A binder for this site had to cover exposed hydrophobic side chains while also accommodating the charged and polar groups among them, which are costly to take out of water without a new partner. The target was a polymerase nucleotidyl transferase domain-containing protein from Pseudomonadota, and the site combined helices bearing nonpolar and acidic residues with a positively charged loop. The binder was a nanobody (VHH) of 119 residues.

Target sequence: MNRTEAINRLKQHADAVKDMGATALYLFGSTARNDARASSDLDLFIDYDPAKRFSLIDLVSIKQFLEENLAMTVDVTTRNSLHPMLRSDIEQSAVRVF

Starting nanobody sequence: EVQLLESGGGEVQPGGSLRLSCAASGFTIEDNPMSWYRQAPGKQREWVSVIFKLGVTAYAESVKGRFTISRDNAKNTLYLQMSSLRAEDTAVYYCAKTEYYFNPEDSYWGQGTLVTVKP

A model of the two together, with the target as the first chain:
């Protein structure tokens, strides 16, 4: 799946992902660089409203929903949970979906 | 006043099925995320499943593929269809209303219904 296709398919599900608590969704990793292989995971991170309840249950729900609707492995994390050694590079290269 | 009443628990053989119900009053279940939790003897309460306002569902890995959460909005009732039951599924099952906004009292729980899967 190339970057443009990934963004378009993710946008089709934006309302559901927002309903589960995300205020922004970003694509990163090999798909964002147009370097994905057929077996590559789709790497995503989100922002959420810190004044609202957001938990690991919400994160798992977003992952399961997108995996079912995209028929591929999806890794979802929060911005603050990005690996500290990689966070700056990821944030600079990420593509905002919504 | 928010109230949640679970029912449908009982004894079942391994591989069997049960459907749990949770009758809700004091709020509209369609407008809120609704969850099932369970607590086995000697363990902490653990999340089982959730259904969101827009109908998206999610499951704990231990029950995915075997349990199905659903709701009947006309009856204001939440369900958990359990199949392929195992001894490890023995627990008291609780339904819960989850609030979106941070609040010290932001979840409401029922009294629970006991499911016993015989060894």

All structures and changes in binding were computed, and none was measured. Residues are numbered sequentially along each chain, not by an antibody scheme.

In the starting model, the binder's CDR2 loop lay against the target's helices, flanked by framework residues Trp47 and Lys64, while CDR3 met the target's loop at Lys52 and Arg53. Each design made a replacement in the best sequence so far, called the incumbent, and was compared with it.

## Design 1: Leu54Asn

The Leu54Asn variant was predicted to be a far worse binder than the incumbent. In CDR2, Leu54 had rested against the target's Asp15 and Asp19, with a backbone hydrogen bond to Asp19. With asparagine, the complex could not be modelled reliably. The two side chains are similar in size, so the loss of nonpolar surface was a plausible cause.

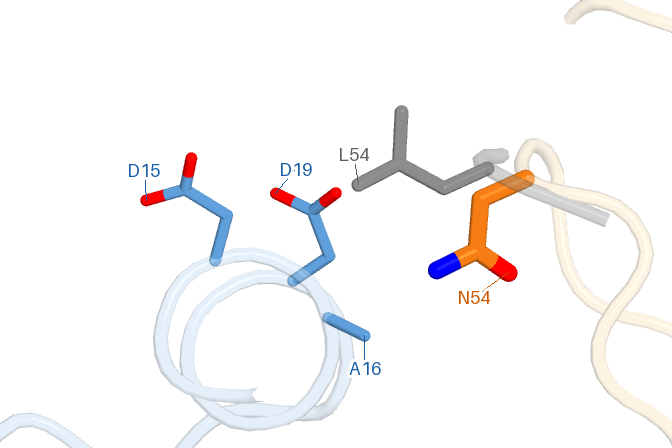
Leu54Asn near target Asp15, Ala16 and Asp19, with the old side chain in gray, the new one in orange and target residues in blue. These views use one predicted model apiece and draw its polar contacts as dashes; only those that persist from model to model count as bonds in the text.

## Design 2: Lys53Asn

In the predictions, Lys53Asn performed on par with the incumbent. The binder's Lys53, in CDR2, had leaned on target Asp19, whereas asparagine made a backbone hydrogen bond to that residue. One contact may have offset the other, and the lysine's charge apparently added little here. A tie did not displace the incumbent, so lysine stayed.

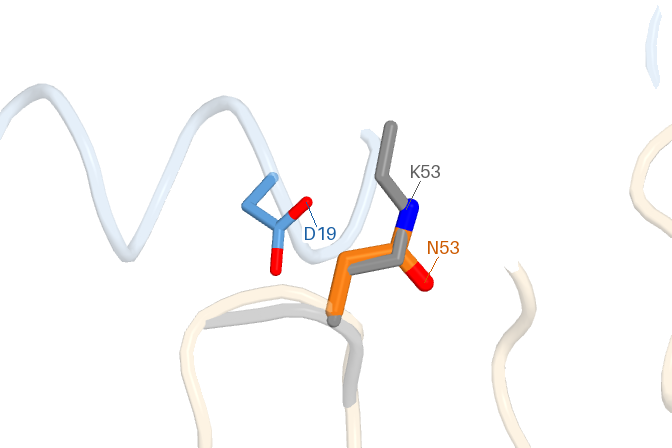
Lys53Asn beside target Asp19.

## Design 3: Val56Ser

Val56Ser gave a binder expected to hold far more loosely than the incumbent. Val56 of CDR2 had sat against target Met20 and Phe65, and the serine variant had no dependable placement. A small hydroxyl-bearing side chain is a poor cover for a thioether and an aromatic ring, which suggested that this patch needed a hydrophobic partner.

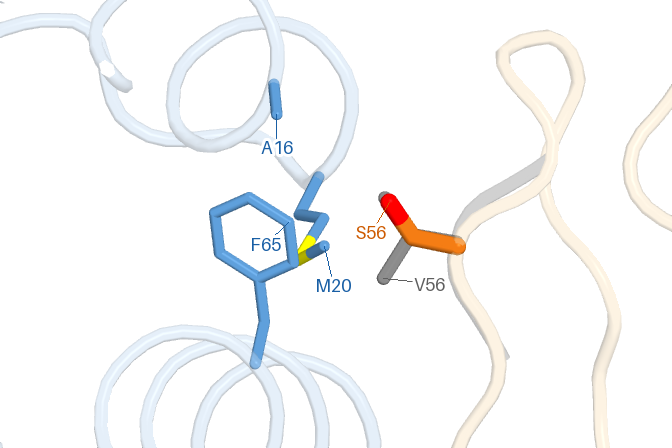
Val56Ser with target Ala16, Met20 and Phe65.

## Design 4: Ala58His

Ala58His made the nanobody bind far worse in the calculations. The methyl group of Ala58, in CDR2, had fitted against Ser61 on a target helix. Histidine yielded no convincing complex, probably because its ring needed more room than this close approach allowed.

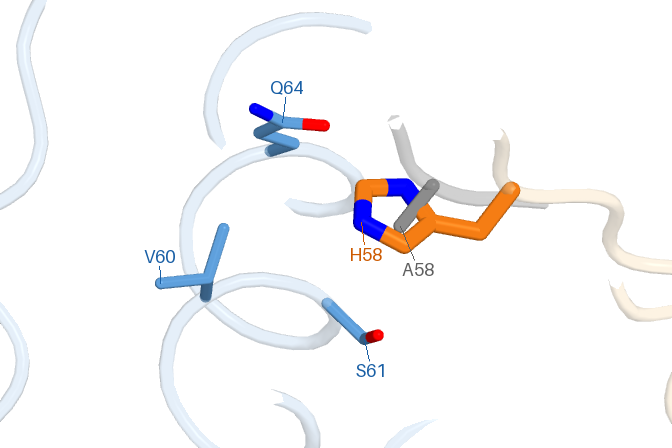
Ala58His facing target Val60, Ser61 and Gln64.

## Design 5: Leu54Tyr

The Leu54Tyr variant was computed to be a much poorer binder than the incumbent, still the starting sequence. Where leucine had lain along target Asp15 and Asp19, tyrosine left no trustworthy arrangement to inspect. Tyrosine has ample nonpolar surface, so the result hinted that shape mattered too: a long, flat ring does not fill the same space as a branched aliphatic chain.

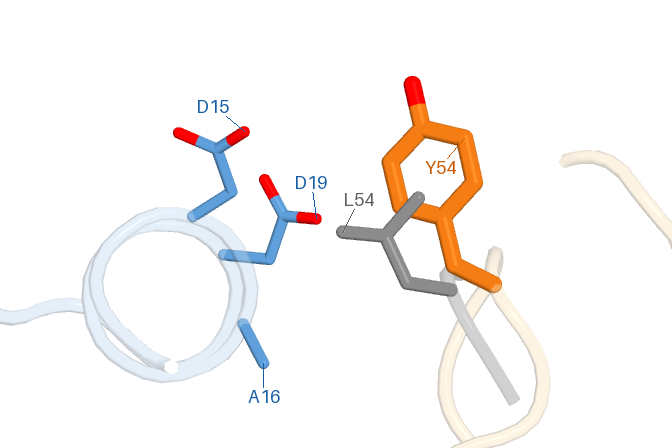
Leu54Tyr near target Asp15, Ala16 and Asp19.

## Design 6: Ser107Asp

Against the target, Ser107Asp was predicted to perform better than the incumbent. Ser107 in CDR3 had made no consistent contact with the target, but aspartate formed a salt bridge with Arg53 of the target's loop. Giving that positive group a carboxylate partner was a reasonable explanation for the gain. This design became the incumbent.

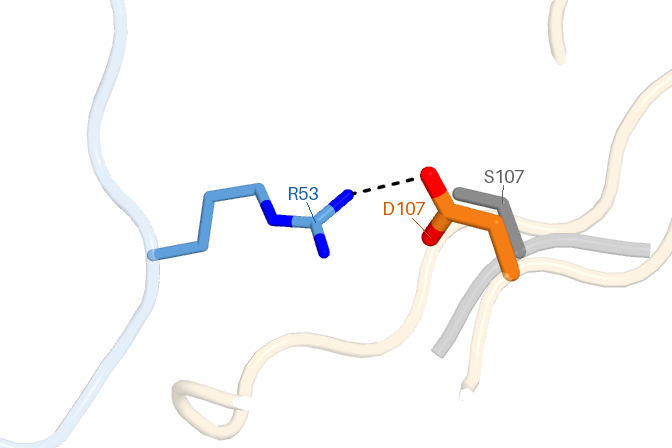
Ser107Asp beside target Arg53.

## Design 7: Leu54Tyr

Leu54Tyr, now made in the binder carrying Asp107, was expected to bind far more loosely than the incumbent. Leucine's contacts with target Asp15 and Asp19 again gave way to a complex that could not be placed with confidence. The added charge in CDR3 evidently did not compensate for the change in CDR2, and Leu54 was kept.

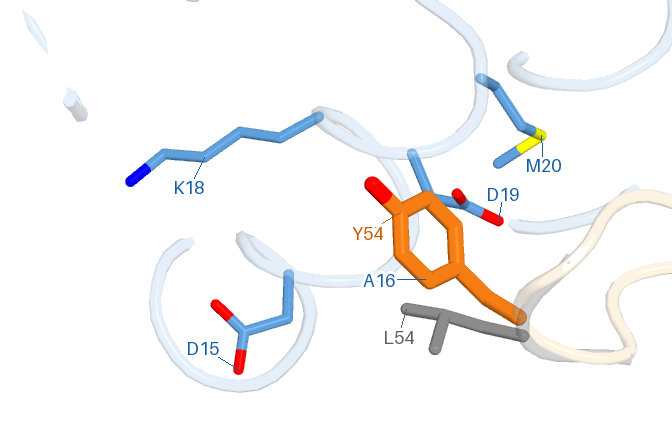
Leu54Tyr laid onto the earlier design's pose, with target Asp15, Ala16, Lys18, Asp19 and Met20.

## Design 8: Val50Asn

Val50Asn left predicted binding about the same. This CDR2 position only grazed target Ile57 and Ser61, whether it held valine or asparagine. Such marginal contact may explain why a polar replacement was tolerated here, unlike those at binder positions 54 and 56. It was not carried forward.

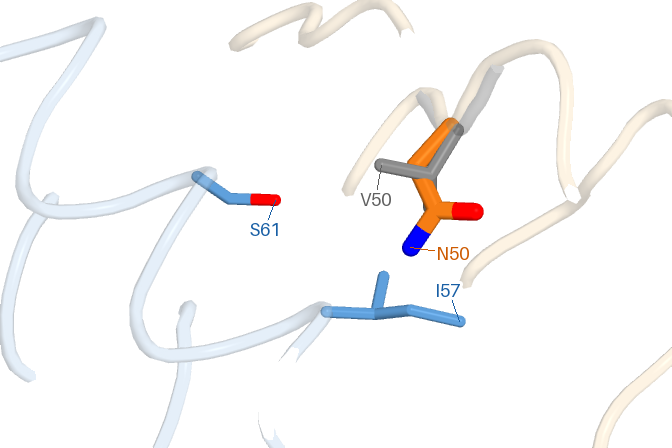
Val50Asn near target Ile57 and Ser61.

## Design 9: Lys53Arg

The Lys53Arg variant was modelled as a better binder than the incumbent. In the incumbent's model, Lys53 had lain against target Asp19 with both a salt bridge and a backbone hydrogen bond. Arginine kept the packing and the salt bridge but not the hydrogen bond, and a salt bridge between binder Lys64 and target Glu68 also disappeared.

These contacts did not explain the gain, although arginine's flat guanidinium group may have paired with the carboxylate more favorably. The new incumbent carried Lys53Arg/Ser107Asp, so each chain now had an Arg53 of its own.

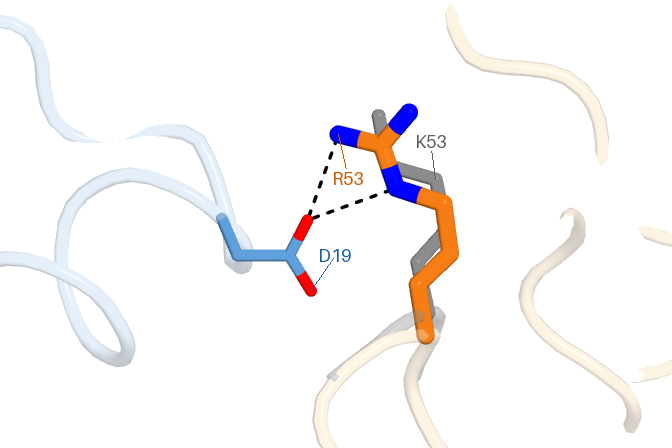
Lys53Arg beside target Asp19.

## Design 10: Arg53Asn

The binder's Arg53Asn variant performed worse than the incumbent in the predictions. Arginine's packing and salt bridge with target Asp19 were exchanged for a backbone hydrogen bond. This agreed with the earlier comparisons, in which asparagine had matched lysine and arginine had surpassed it. The same residue could thus look neutral or harmful depending on what it replaced.

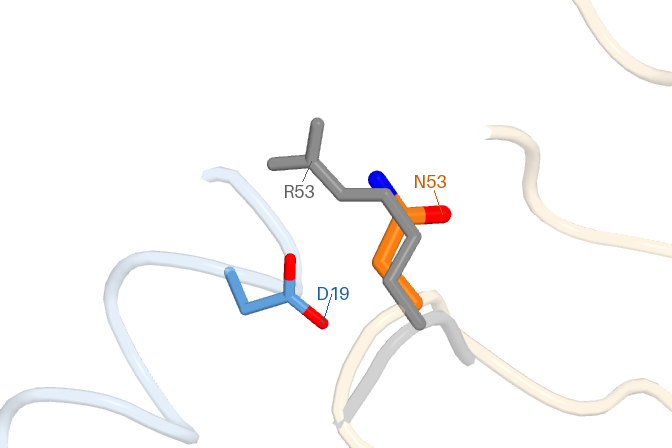
The binder's Arg53Asn replacement beside target Asp19.

## Design 11: Asp107Ser

Asp107Ser, a return to the starting residue, gave a binder expected to be looser than the incumbent. In this pair of models, neither aspartate nor serine contacted the target consistently, so the salt bridge seen earlier could not directly account for the loss. However, the variant lost the hydrogen bond between the backbones of binder Tyr100 and target Arg53. Aspartate may have helped hold CDR3 against that loop, and it was retained.

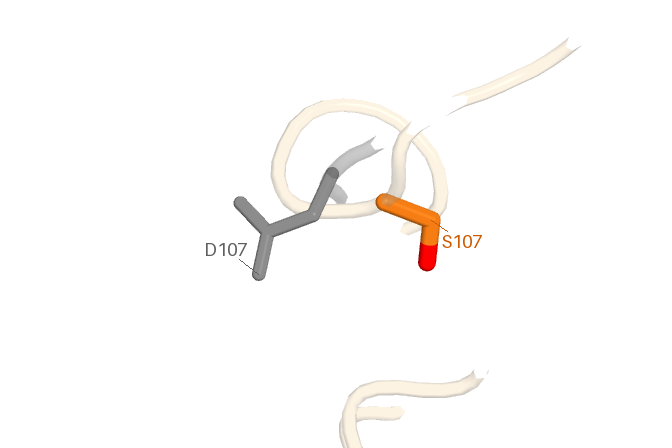
Asp107Ser, with no target residue close enough to be drawn.

## Design 12: Val56Ile

Val56Ile made the nanobody bind worse, as computed. Isoleucine preserved valine's contacts with target Met20 and Phe65 and also reached Ala16, so touching more of the target did not mean fitting it better. The extra carbon may have crowded a snug patch. Together with the larger loss for serine, this suggested a need for both hydrophobicity and modest size.

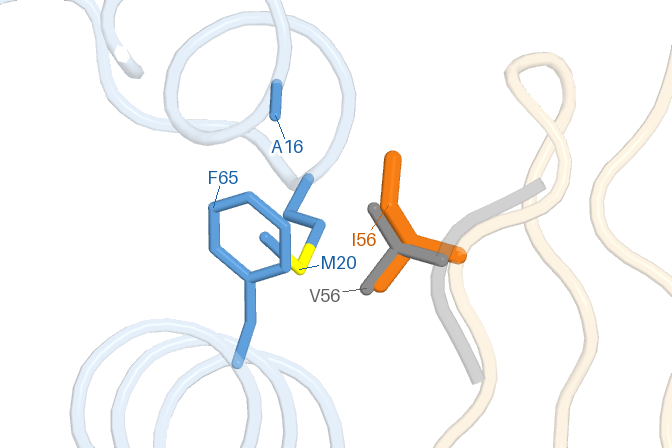
Val56Ile with target Ala16, Met20 and Phe65.

## Design 13: Asn103Trp

The Asn103Trp variant was predicted to be about as good a binder as the incumbent. Asn103 in CDR3 had only brushed target Arg53, and tryptophan found no lasting contact. Elsewhere, the binder's Arg53 stopped packing against target Asp19, without evident cost. The large ring apparently had nothing on the target to cover, and the incumbent stood.

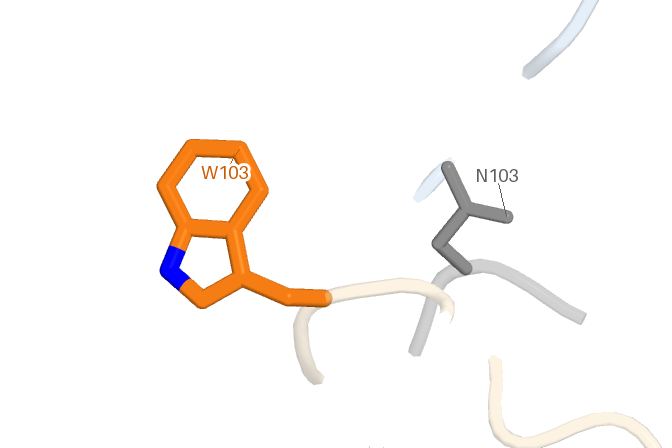
Asn103Trp, with the old binder laid onto the new pose and no target residue near enough to be drawn.

## Design 14: Arg53His

Against the target, the binder's Arg53His variant was computed to perform worse than the incumbent. Arginine's packing and salt bridge with target Asp19 dwindled to a glancing contact. Histidine is shorter and mostly uncharged at neutral pH, so it probably could not match arginine's reach and pairing with the carboxylate.

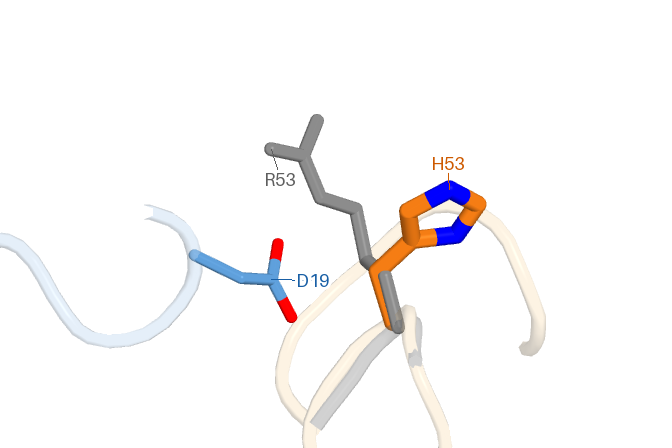
The binder's Arg53His replacement beside target Asp19.

## Design 15: Tyr101Glu

Tyr101Glu gave a binder expected to be on par with the incumbent. Tyr101 of CDR3 had rested on target Lys52, which glutamate only skimmed, while binder Tyr100 gained packing against target Arg53. These changes may have balanced out. Placing an acid near a lysine did not in itself produce a salt bridge, and tyrosine stayed.

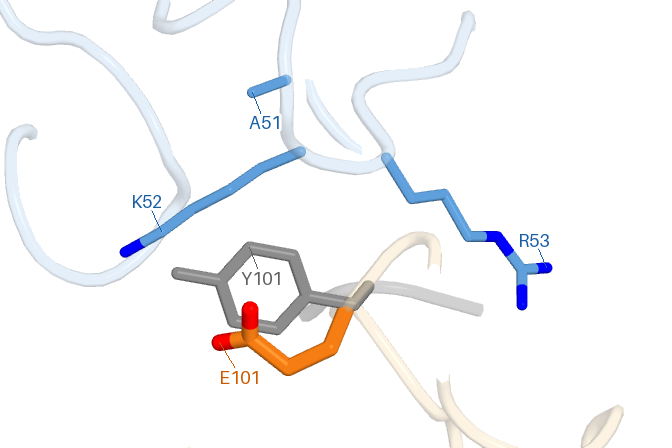
Tyr101Glu near target Ala51, Lys52 and Arg53.

## Design 16: Phe52Tyr

Phe52Tyr made the nanobody bind better in the predictions. Phe52 of CDR2 had lain against target Met20 and Ser61. Tyrosine kept both contacts and added hydrogen bonds to target Asp58 and Ser61. Because the two residues differ only by a hydroxyl, the gain most likely came from satisfying polar neighbors while preserving the ring's packing. The replacement joined Lys53Arg/Ser107Asp in the incumbent.

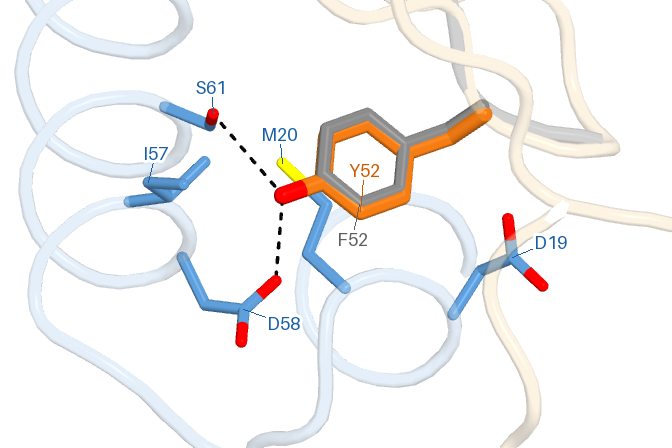
Phe52Tyr among target Asp19, Met20, Ile57, Asp58 and Ser61.

## Design 17: Tyr52Ser

The Tyr52Ser variant was predicted to be a far worse binder than the incumbent. Tyrosine had engaged target Met20, Asp58 and Ser61, whereas serine gave no credible bound structure. A hydroxyl alone was evidently insufficient. The ring probably served both to cover the methionine and to carry the hydroxyl out to its partners.

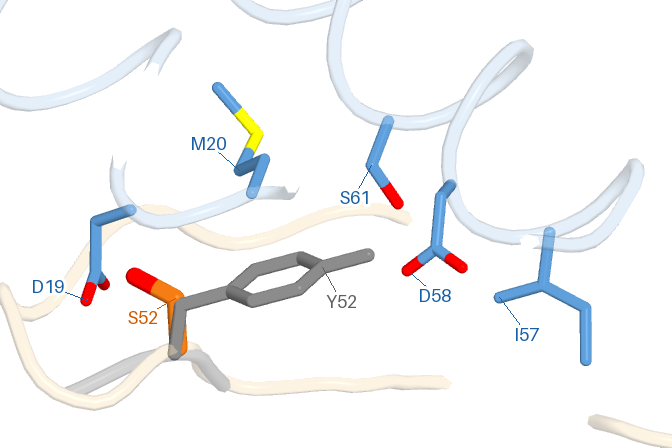
Tyr52Ser laid onto the earlier design's pose, with target Asp19, Met20, Ile57, Asp58 and Ser61.

## Design 18: Tyr101Trp

In the calculations, Tyr101Trp performed on par with the incumbent. In the incumbent's model, Tyr101 had made only faint contact with target Ala51 and Lys52, and tryptophan settled more fully against Lys52. With glutamate also tolerated here, the identity of this side chain seemed to matter little. The replacement was not kept.

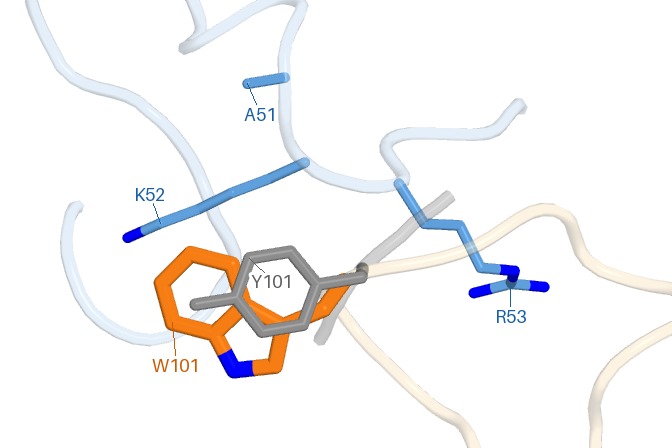
Tyr101Trp near target Ala51, Lys52 and Arg53.

## The resulting binder

The best design overall was Phe52Tyr/Lys53Arg/Ser107Asp, reached in design 16. It was predicted to bind far better than the starting nanobody, and its interface was modelled with confidence.

Final sequence: EVQLLESGGGEVQPGGSLRLSCAASGFTIEDNPMSWYRQAPGKQREWVSVIYRLGVTAYAESVKGRFTISRDNAKNTLYLQMSSLRAEDTAVYYCAKTEYYFNPEDDYWGQGTLVTVKP

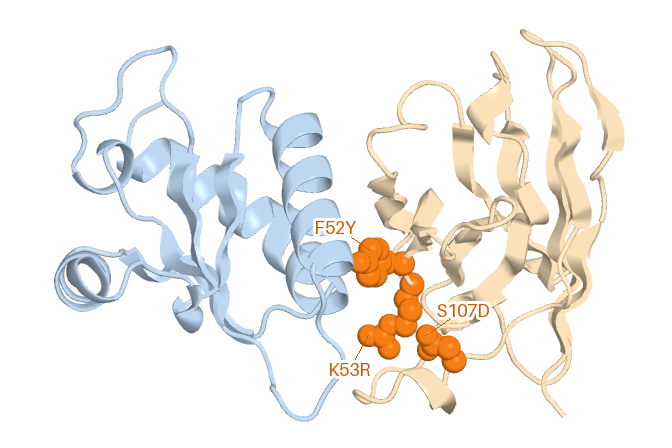
The whole final complex, with the target in pale blue, the binder in pale orange and the side chains of Phe52Tyr/Lys53Arg/Ser107Asp as orange spheres.

## What the target wanted from a binder

The predictions favored a closely fitted CDR2 against the target's helices. Binder position 52 did best with an aromatic ring bearing a hydroxyl, covering target Met20 and hydrogen bonding to Asp58 and Ser61. Opposite target Asp19, position 53 preferred arginine to lysine, asparagine or histidine. Among the residues tried, leucine suited position 54 against target Asp15 and Asp19, valine suited position 56 against Met20 and Phe65, and a small alanine suited position 58 against Ser61.

In CDR3, the predictions favored aspartate at position 107, although its salt bridge to target Arg53 appeared in only some models, including the final one. There, binder Thr98 and Phe102 also lay against that arginine, and Tyr100 bonded to it backbone to backbone. Binder Trp47 covered target Ile57 and Val60, while binder Tyr59 and Lys64 met target Gln64. These supporting residues were never varied, so their preferences remained unknown.

The replacements tried at the more peripheral binder positions 50, 101 and 103 made little predicted difference. The changes to avoid, by the same predictions, lay in the core of CDR2: removing the ring at 52, putting a polar amide or a bulky ring at 54, making 56 polar or larger, and crowding 58.